A methionine on an acidic helix sits at the centre of this binding site, with leucines beside it and aspartates and glutamates around them. The target is a response regulator receiver domain-containing protein from Pseudomonadota, and the binder is an antibody Fv.

Target: MPMDASPNHVARLTGKRVLVVEDEALVSMLIEDELRDAGAEVVGPAISVDDALRLVETAATAGGISAAVLDINLDGQHVAPVADQLAALNVPFLFATGYGANYDVGGHGAVPVVQKPFDLEQLVATVEALACASTRR

Starting design: VH: EVKLDETGGGLVQPGRPMKLSCVASGFTSSYKLFNWVRQSPEKGLEWVAQILIAGDRSETYYSDSVKGRFTISRDDSKSSVYLQMNNLRAEDMGIYYCTSLQNSRTYWGQGTLVTVSA VL: DVVMTQTPLSLPVSLGDQASISCRSSQSYSRYLNYNGVHWYLQKPGQSPKLLIYKTSRRASGVPDRFSGSGSGTDFTLKISRVEAEDLGVYFCSQLVDHRVTFGGGTKLEIK

Here is the predicted structure of the unmutated complex.
């Protein structure tokens, strides 16, 4: 039986494929849950730079990526190579960052930043803005 | 839909071990988060342990009341999560539920009764 | 340890009354995640708890709109606009903070 959810729910990210790059399992799971509750398909999650680069390449031939959530630091590695690849493919993205404002965004200074600890509603709203803006092109 | 089915409860003497099992299905995420939660008339609902499964890796967490005595574990080939309970005490008595979180919703099994009696 | 303080412990009502149950968390901060919601459950005799409200204010499937949840930070409330007989039982709140799950002590909703 399908769920008895009210038909009045509006899915903000229906039809969108969102890449999540996050090495903290609980954080990734909660981001994914919120994105899926908003109607998105989640690509990944990727837990490393290498895994993320592979997923971006694979997804380009399998329906693309509408937007991405990138943790700046993945197990001691900076996420800049992933951001460079997404930029080259015209895929919008945001950075998630930990403590403080001193972080290297690798030439992506105009990209939205969401600070940890996450406000998950703010995160989804930012992803929505990114994903919906890109569809005009 | 997540489905959870607990087994393994019964009567056990203080100081003895017991192992609970939870068979689980219906997950859509590569991560799976399970908790054991127990219920007694005296303490109500009490969180016992958590396992977060991420592919070949897992992270485990325990309440202070069971740390060092209980071990939560997994067996992917049987789609199962276990709670090994050692050195059981009277205060461990209660109904043990396997629970899980997916899409911010909590799913519960039907519970298995653990009775600790001399 | 995080403590969830639930009040009242017992809530006698007449059918058709409004009911309000409070849940307060001793902790408002997660190091990695600002999980700013609670879940609410109803447990009837002989049954496992059933999810009513998740993430503070979202009704689970099949839950009537007379149930509403609200709150933020450390203070959360469950309201029932018109109590029906099927609403009687024990209500629990819970919160997940940094891998630890904490439950309120319960509120028994019962007839006066």
């Amino acid at each position: 039986m399908p769920m008895d959810a009210s038909p009045n729910h509006v899915a903000r990210l229906t039809g969108k494929r969102v890449l999540v790059v996050e090495d903290e399992a609980l954080v990734s799971m909660l981001i994914e849950d919120e994105l899926r509750d908003a109607g998105a398909e989640v690509v990944g999650p990727a837990i490393s730079v290498d895994d993320a680069l592979r997923l971006v390449e694979t997804a380009a031939t399998a329906g693309g990526i509408s937007a991405a959530v990138l943790d700046i630091n993945l197990d001691g590695q900076h996420v800049a190579p992933v951001a460079d690849q997404l930029a080259a493919l015209n895929v919008p993205f945001l950075f998630a960052t930990g403590y403080g404002a001193n972080y290297d965004v690798g030439g992506h200074g105009a990209v939205p930043v969401v600070q940890k600890p996450f406000d998950l509603e703010q995160l989804v709203a930012t992803v929505e803005a990114l994903a919906c803006a890109s569809t005009r092109r | 839909e997540v489905k959870l089915d607990e087994t393994g409860g019964g009567l056990v003497q203080p100081g003895r071990p017991m192992k609970l099992s939870c068979v689980a299905s219906g997950f859509t995420s590569s991560y799976k988060l399970f908790n054991w939660v127990r219920q007694s008339p005296e303490k109500g609902l009490e969180w016992v342990a958590q396992i977060l499964i991420a592919g070949d890796r897992s992270e485990t967490y325990y309440s202070d009341s069971v740390k060092g005595r209980f071990t939560i574990s997994r067996d992917d080939s049987k789609s199962s999560v276990y709670l090994q309970m050692n050195n059981l005490r009277a205060e461990d008595m209660g109904i043990y539920y396997c629970t899980s979180l997916q899409n911010s919703r909590t799913y519960w099994g039907q519970g298995t009764l653990v009775t600790v009696s001399a | 340890d995080v403590v969830m303080t639930q009040t009242p412990l017992s809530l006698p009502v007449s059918l058709g009354d409004q009911a309000s149950i409070s849940c307060r968390s001793s902790q408002s901060y997660s190091r990695y995640l600002n999980y700013n919601g609670v879940h609410w459950y109803l447990q009837k005799p002989g049954q496992s708890p059933k999810l009513l409200i998740y993430k503070t204010s979202r009704r689970a499937s099949g839950v009537p709109d007379r149930f509403s949840g609200s709150g933020s930070g450390t203070d959360f409330t469950l309201k029932i606009s018109r109590v029906e007989a099927e609403d009687l039982g024990v209500y629990f709140c819970s919160q997940l903070v940094d891998h630890r799950v904490t439950f309120g002590g319960g509120t028994k909703l019962e007839i006066k």

Every structure here is computed, and every outcome is inferred from those structures without any measurement. Numbering runs sequentially along each chain. Antibody residues are marked heavy or light, and unmarked residues belong to the target.

At the start, heavy Y31, L33 and L101 gather around that methionine, M29. The backbone of CDR-H3 hydrogen bonds to D33, while heavy R105 and light K55 and R58 pair with acids at the E34 and D37 end of the helix. Light H99 and Y35 rest against L26 and L30. Each variant is compared with the working design, the best one so far.

The first variant is light Y32->N, in CDR-L1, where the tyrosine only grazes V27 and P117. Predicted binding is preserved. The asparagine is just as loosely engaged, near L26 and V27, so the ring was probably contributing little. The starting sequence remains the working design.

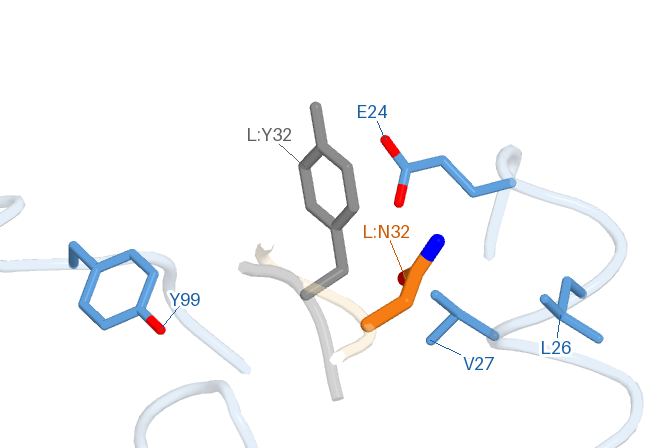
Light Y32->N near target E24, L26 and V27, with the old side chain gray, the new one orange and target residues blue. Each close-up shows one of several predicted models, with close polar atoms joined by dashes; only those that persist from model to model count as bonds in the text.

Heavy R105->Y replaces a CDR-H3 arginine that forms a salt bridge with D37. The prediction: no real change in binding. The tyrosine finds no steady partner, but CDR-L1 picks up contacts with E24, F118 and L120, which may offset the loss. The arginine stays.

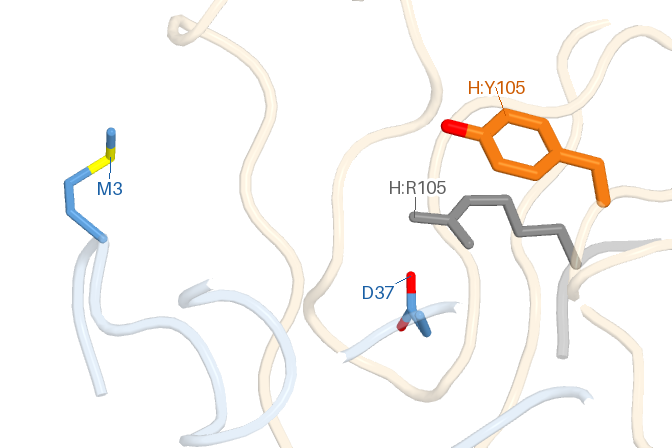
Heavy R105->Y with target M3 and D37.

Light L96->I alters a CDR-L3 residue that brushes L26. As far as modelled binding goes, the edit is neutral and is set aside. Isoleucine makes no lasting contact, and exchanging similar side chains at the margin seems to matter little.

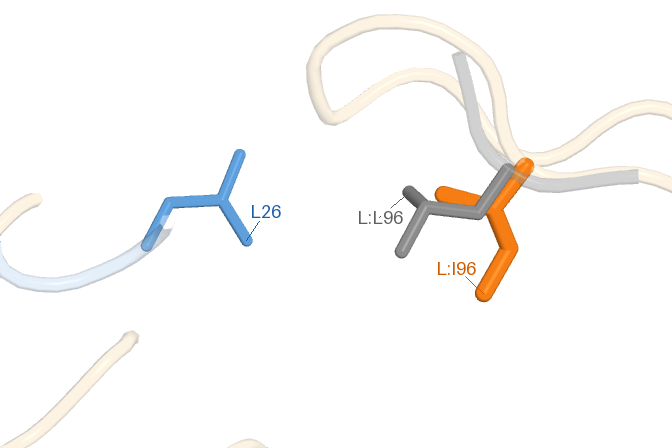
Light L96->I beside target L26.

Heavy N103->Y changes a CDR-H3 residue that holds D33 through a backbone hydrogen bond. Predicted binding is enhanced, and this becomes the working design. The tyrosine lies against L30 and D33, plausibly covering hydrophobic surface that asparagine cannot. CDR-H1 also gains hydrogen bonds to the backbone of P45 and E22, although heavy R105 loses its bridge to D37 and heavy L52 and L101 give up some packing.

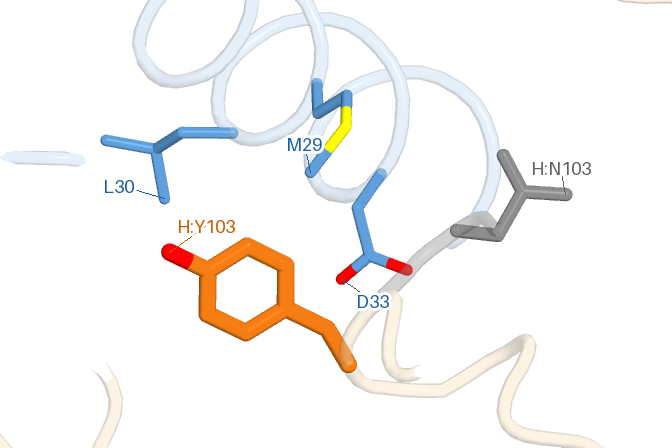
Heavy N103->Y with target M29, L30 and D33, the old binder laid onto the new pose.

Next comes heavy S104->R/light L33->V/light K55->S. Heavy S104 hydrogen bonds to D33 through both backbone and side chain, light L33 skims P117 and F118, and light K55 in CDR-L2 pairs with D33 and E34. The prediction: a worse binder, which is dropped. The arginine bridges to E34 and D37 and the valine meets V27 and K116, but the new serine reaches nothing. Losing two grips on D33 may outweigh the gains, though the edits cannot be judged separately.

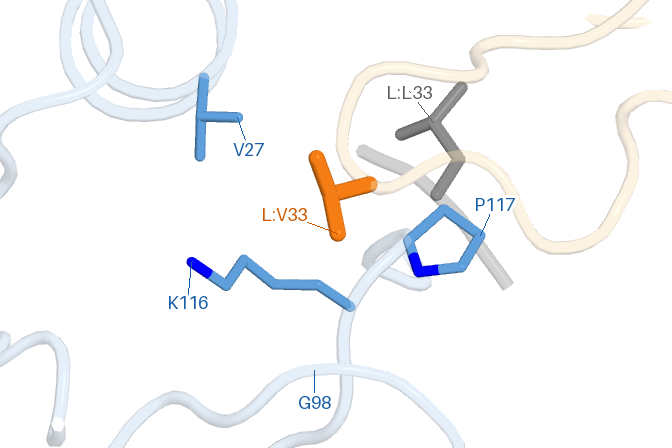
Light L33->V with target V27, K116 and P117, the old binder laid onto the new pose.

In light Y32->K/Y35->P/S61->T, the first tyrosine now hydrogen bonds to E24 and lies against E24 and V27, the second touches L120, and the serine has no steady partner. For computed binding the set is neutral, so the working design stands. The lysine only skirts P117, the proline rests on L30, and the threonine stays out of contact. This edge of the interface appears tolerant.

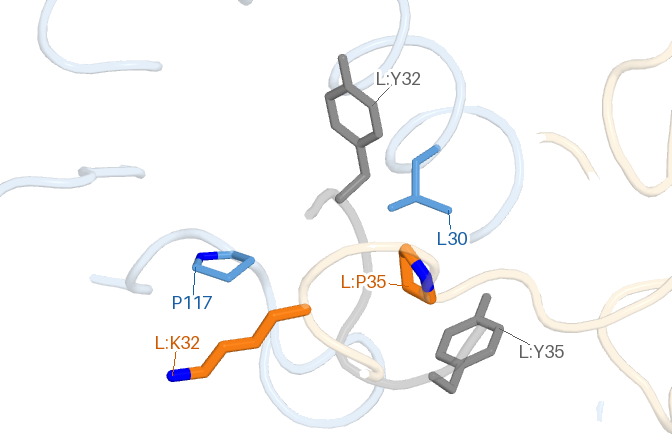
Light Y32->K/Y35->P with target L30 and P117, the old binder laid onto the new pose.

Light L33->V/Y35->L/D98->V edits residues that, respectively, graze P117 and F118, lean on L120, and graze L26. Modelled binding is diminished, and the variant is discarded. Light L35 nestles among L30, F118 and L120, while the valines make little or no contact. The pose shifts, however, and heavy S30 leaves P45 for E32. Better local packing may come at the cost of the heavy chain's seating.

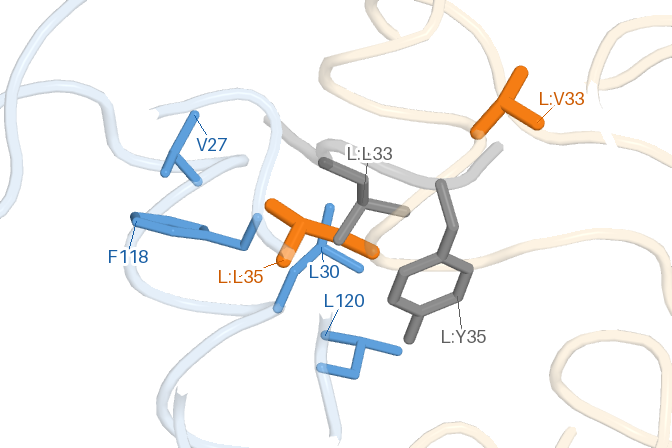
Light L33->V/Y35->L with target V27, L30, F118 and L120, the old binder laid onto the new pose.

Heavy Y103->N/light Y32->M/light H99->M removes the ring on L30 and D33, the tyrosine on E24 and V27, and the histidine on L26. The prediction: weaker binding, so none is kept. The methionines settle on P117 and L26, but the asparagine hardly reaches D33 and R36. The pose moves, and CDR-H1 loses its bonds to the P45 and E22 backbone. This agrees with the earlier benefit of heavy Y103, although three edits share the result.

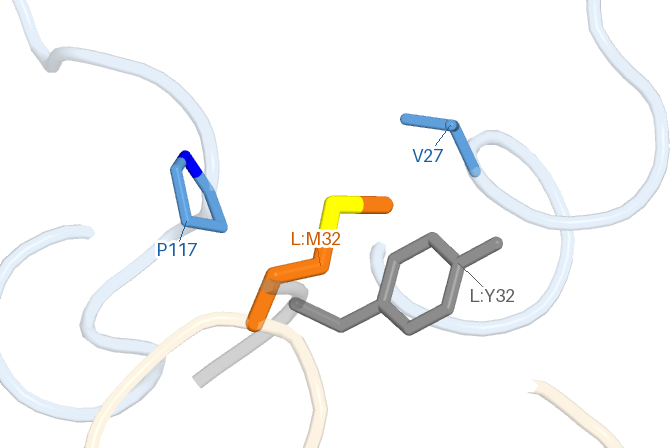
Light Y32->M with target V27 and P117, the old binder laid onto the new pose.

Heavy S104->V tests on its own the serine that bonds to D33 by backbone and side chain. As far as predicted binding goes, it is detrimental, and the serine stays. Valine touches D33 but makes neither hydrogen bond, and the pose shifts, breaking CDR-H1 bonds to the P45 and D23 backbone. A small hydroxyl probably suits this carboxylate better than a branched hydrocarbon does.

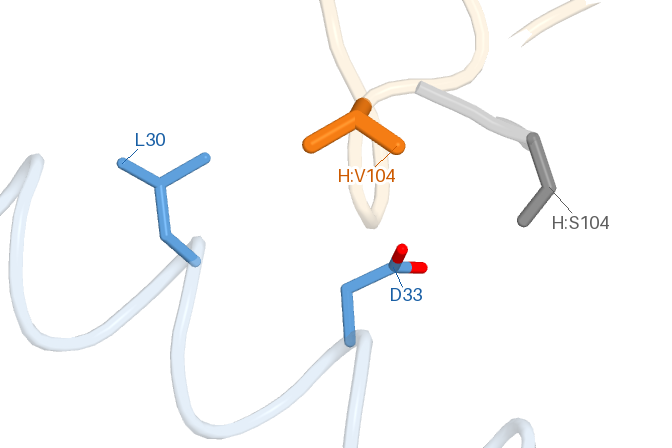
Heavy S104->V with target L30 and D33, the old binder laid onto the new pose.

Heavy Q102->V/light Y32->L/light L33->T changes a CDR-H3 glutamine lying on M29, the tyrosine on E24 and V27, and the leucine at the fringe of P117 and F118. Computed binding is enhanced, and all three edits enter the working design. The valine keeps the M29 contact, light L32 covers L26, and light T33 covers L26 and V27. Heavy R105 also gains a salt bridge to D33 and a hydrogen bond to the M29 backbone. Compact side chains may fit this hydrophobic patch more closely, but no single edit can take the credit.

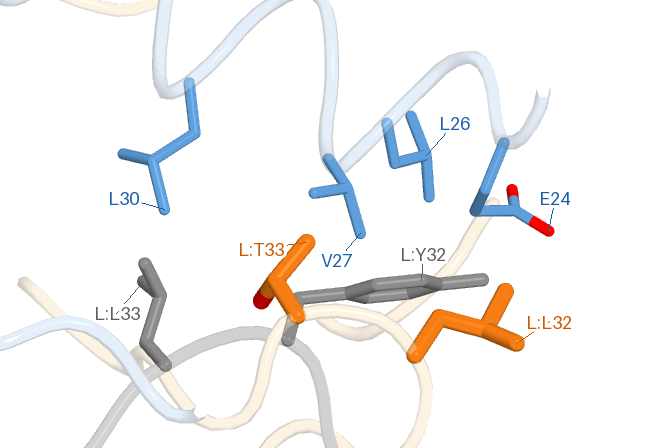
Light Y32->L/L33->T with target E24, L26, V27 and L30, the old binder laid onto the new pose.

Heavy Y31->R replaces a CDR-H1 tyrosine that sits among A25, S28, M29, P45 and I47 and hydrogen bonds to the backbone of E22 and D23. The prediction: a far worse binder, which is rejected. Arginine bonds to the E22 and E24 backbone but loses S28 and I47, and forms no salt bridge despite the nearby acids. The pocket seems to favor a flat ring over a flexible, charged chain.

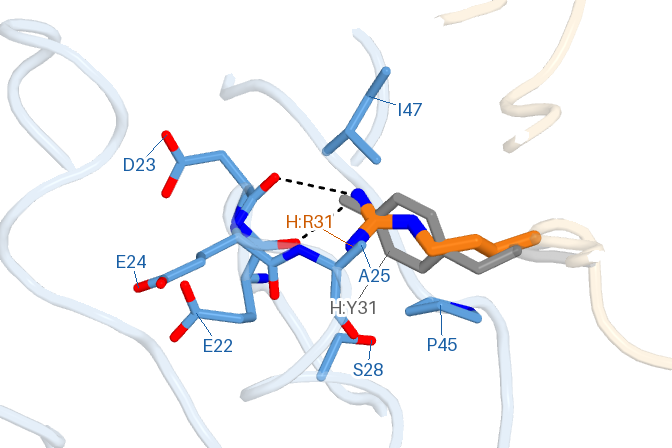
Heavy Y31->R with target E22, D23, E24, A25, S28, P45 and I47.

Light R59->V removes a CDR-L2 salt bridge to D4, near the target's N-terminus. For modelled binding this is neutral, and the working design keeps its arginine. Valine makes no steady contact, which suggests that this peripheral ion pair is worth little.

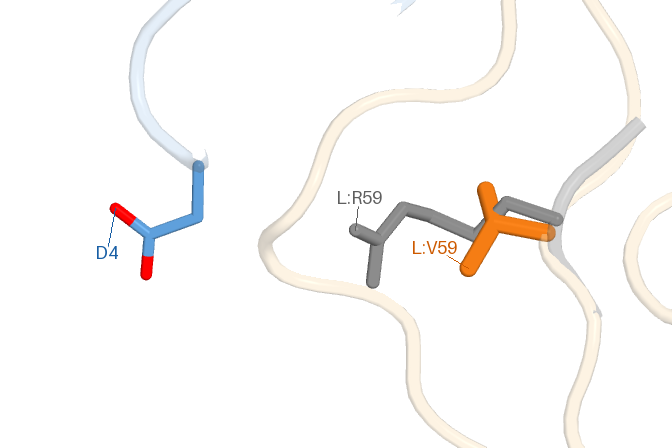
Light R59->V beside target D4.

Heavy Y103->L/heavy S104->D/light N34->R alters the ring on L30 and D33, the serine bonded to D33, and a CDR-L1 asparagine on P117. Predicted binding is greatly diminished, and the variant is dropped. The complex cannot be placed with confidence, so there are no contacts to explain the result. Repulsion between the new aspartate and D33 is one possibility.

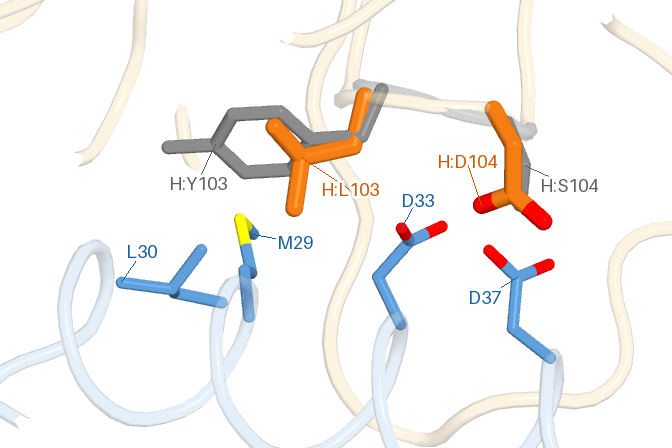
Heavy Y103->L/S104->D with target M29, L30, D33 and D37, the variant laid onto the working design's pose.

In heavy S29->R/light L32->R/light N34->D, the old residues hydrogen bond to E32, cover L26 and touch P117, respectively. The prediction: a worse binder, leaving the working design unchanged. Heavy R29 lands near the like-charged R36, light R32 is left brushing P117, and light D34 lies against L26. Any of these could contribute, since even on an acidic target a charge needs a suitable local partner.

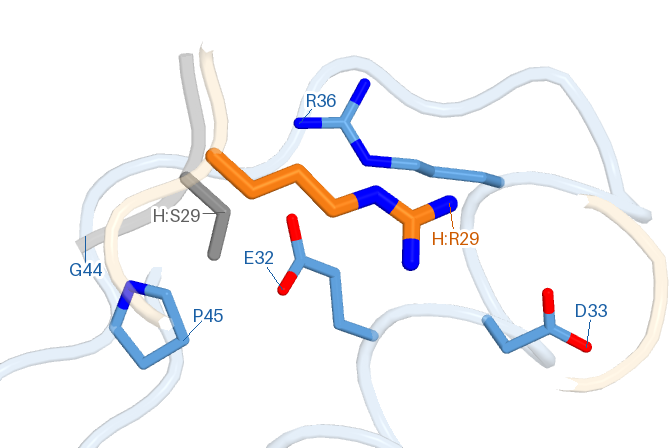
Heavy S29->R with target E32, D33, R36, G44 and P45.

Heavy Y31->N puts a small polar residue in place of the tyrosine that spans the pocket from M29 to the E22 and D23 backbone. As far as computed binding goes, the edit is detrimental and is not kept. Asparagine bonds to S28 and touches M29, but appears too short to fill the pocket. Neighboring heavy S30 also loses contacts with G44 and P45.

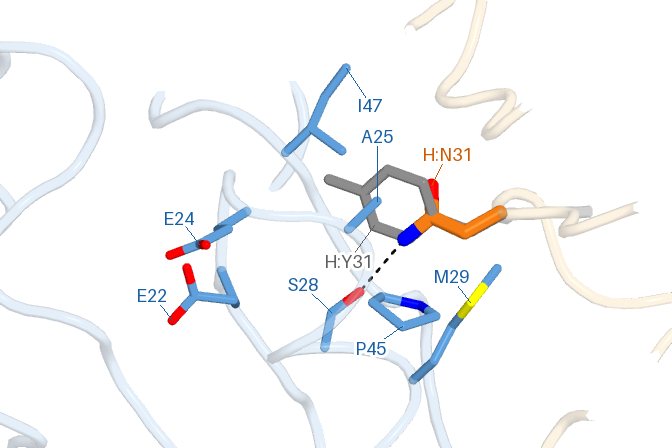
Heavy Y31->N with target E22, A25, S28, M29, P45 and I47.

Heavy Y31->F/heavy V102->N/light Y54->W changes that same tyrosine, the valine on M29, and a framework tyrosine that touches and hydrogen bonds to D37. Predicted binding is sharply diminished, and the variant is discarded. Phenylalanine retains much of the packing but neither backbone bond, asparagine still meets M29, and tryptophan touches D37 without bonding. Heavy R105 also loses contacts with M29, E32 and R36. The missing hydroxyls are a plausible cause, though neither is isolated.

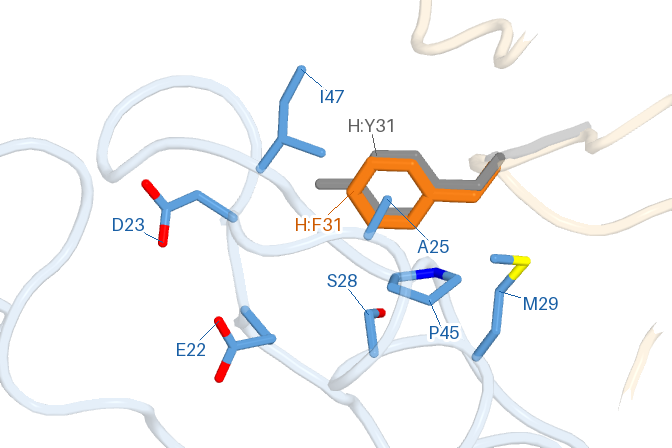
Heavy Y31->F with target E22, D23, A25, S28, M29, P45 and I47.

The best design overall carries heavy Q102->V/heavy N103->Y/light Y32->L/light L33->T. It is predicted to bind far better than the start, with a confidently modelled interface.

Final design: VH: EVKLDETGGGLVQPGRPMKLSCVASGFTSSYKLFNWVRQSPEKGLEWVAQILIAGDRSETYYSDSVKGRFTISRDDSKSSVYLQMNNLRAEDMGIYYCTSLVYSRTYWGQGTLVTVSA VL: DVVMTQTPLSLPVSLGDQASISCRSSQSYSRLTNYNGVHWYLQKPGQSPKLLIYKTSRRASGVPDRFSGSGSGTDFTLKISRVEAEDLGVYFCSQLVDHRVTFGGGTKLEIK

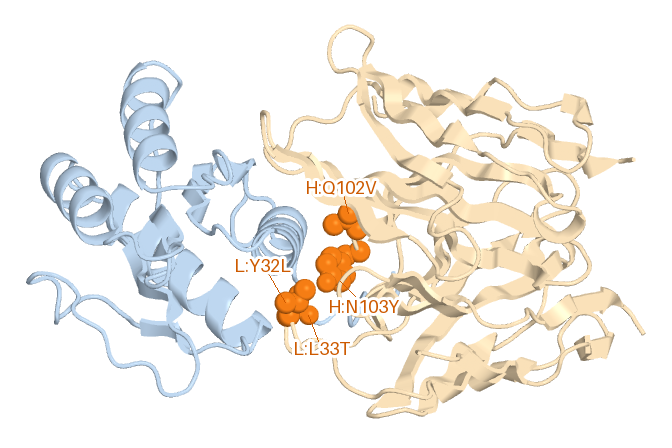
The final complex, with the target pale blue, the binder pale orange and the side chains that differ from the start as orange spheres.

The predictions favor a binder that covers the hydrophobic face of the helix while hydrogen bonding along its edges. Heavy 31 wants tyrosine, whose ring fills the pocket by A25, M29 and P45 and whose hydroxyl can reach the target's backbone. Heavy 103 favors tyrosine over L30 and D33, and heavy 104 a serine bonded to D33. Valine at heavy 102, with leucine and threonine at light 32 and 33, suits M29, L26 and V27, at least as a set. Heavy R105 and light K55 and R58 supply charge partners for the helix's acids, whereas the outlying bridge to D4 looks dispensable. The predictions argue against replacing heavy Y31 or S104 and, more tentatively, against placing positive charge beside R36, adding negative charge beside D33, or pulling CDR-H1 away from P45.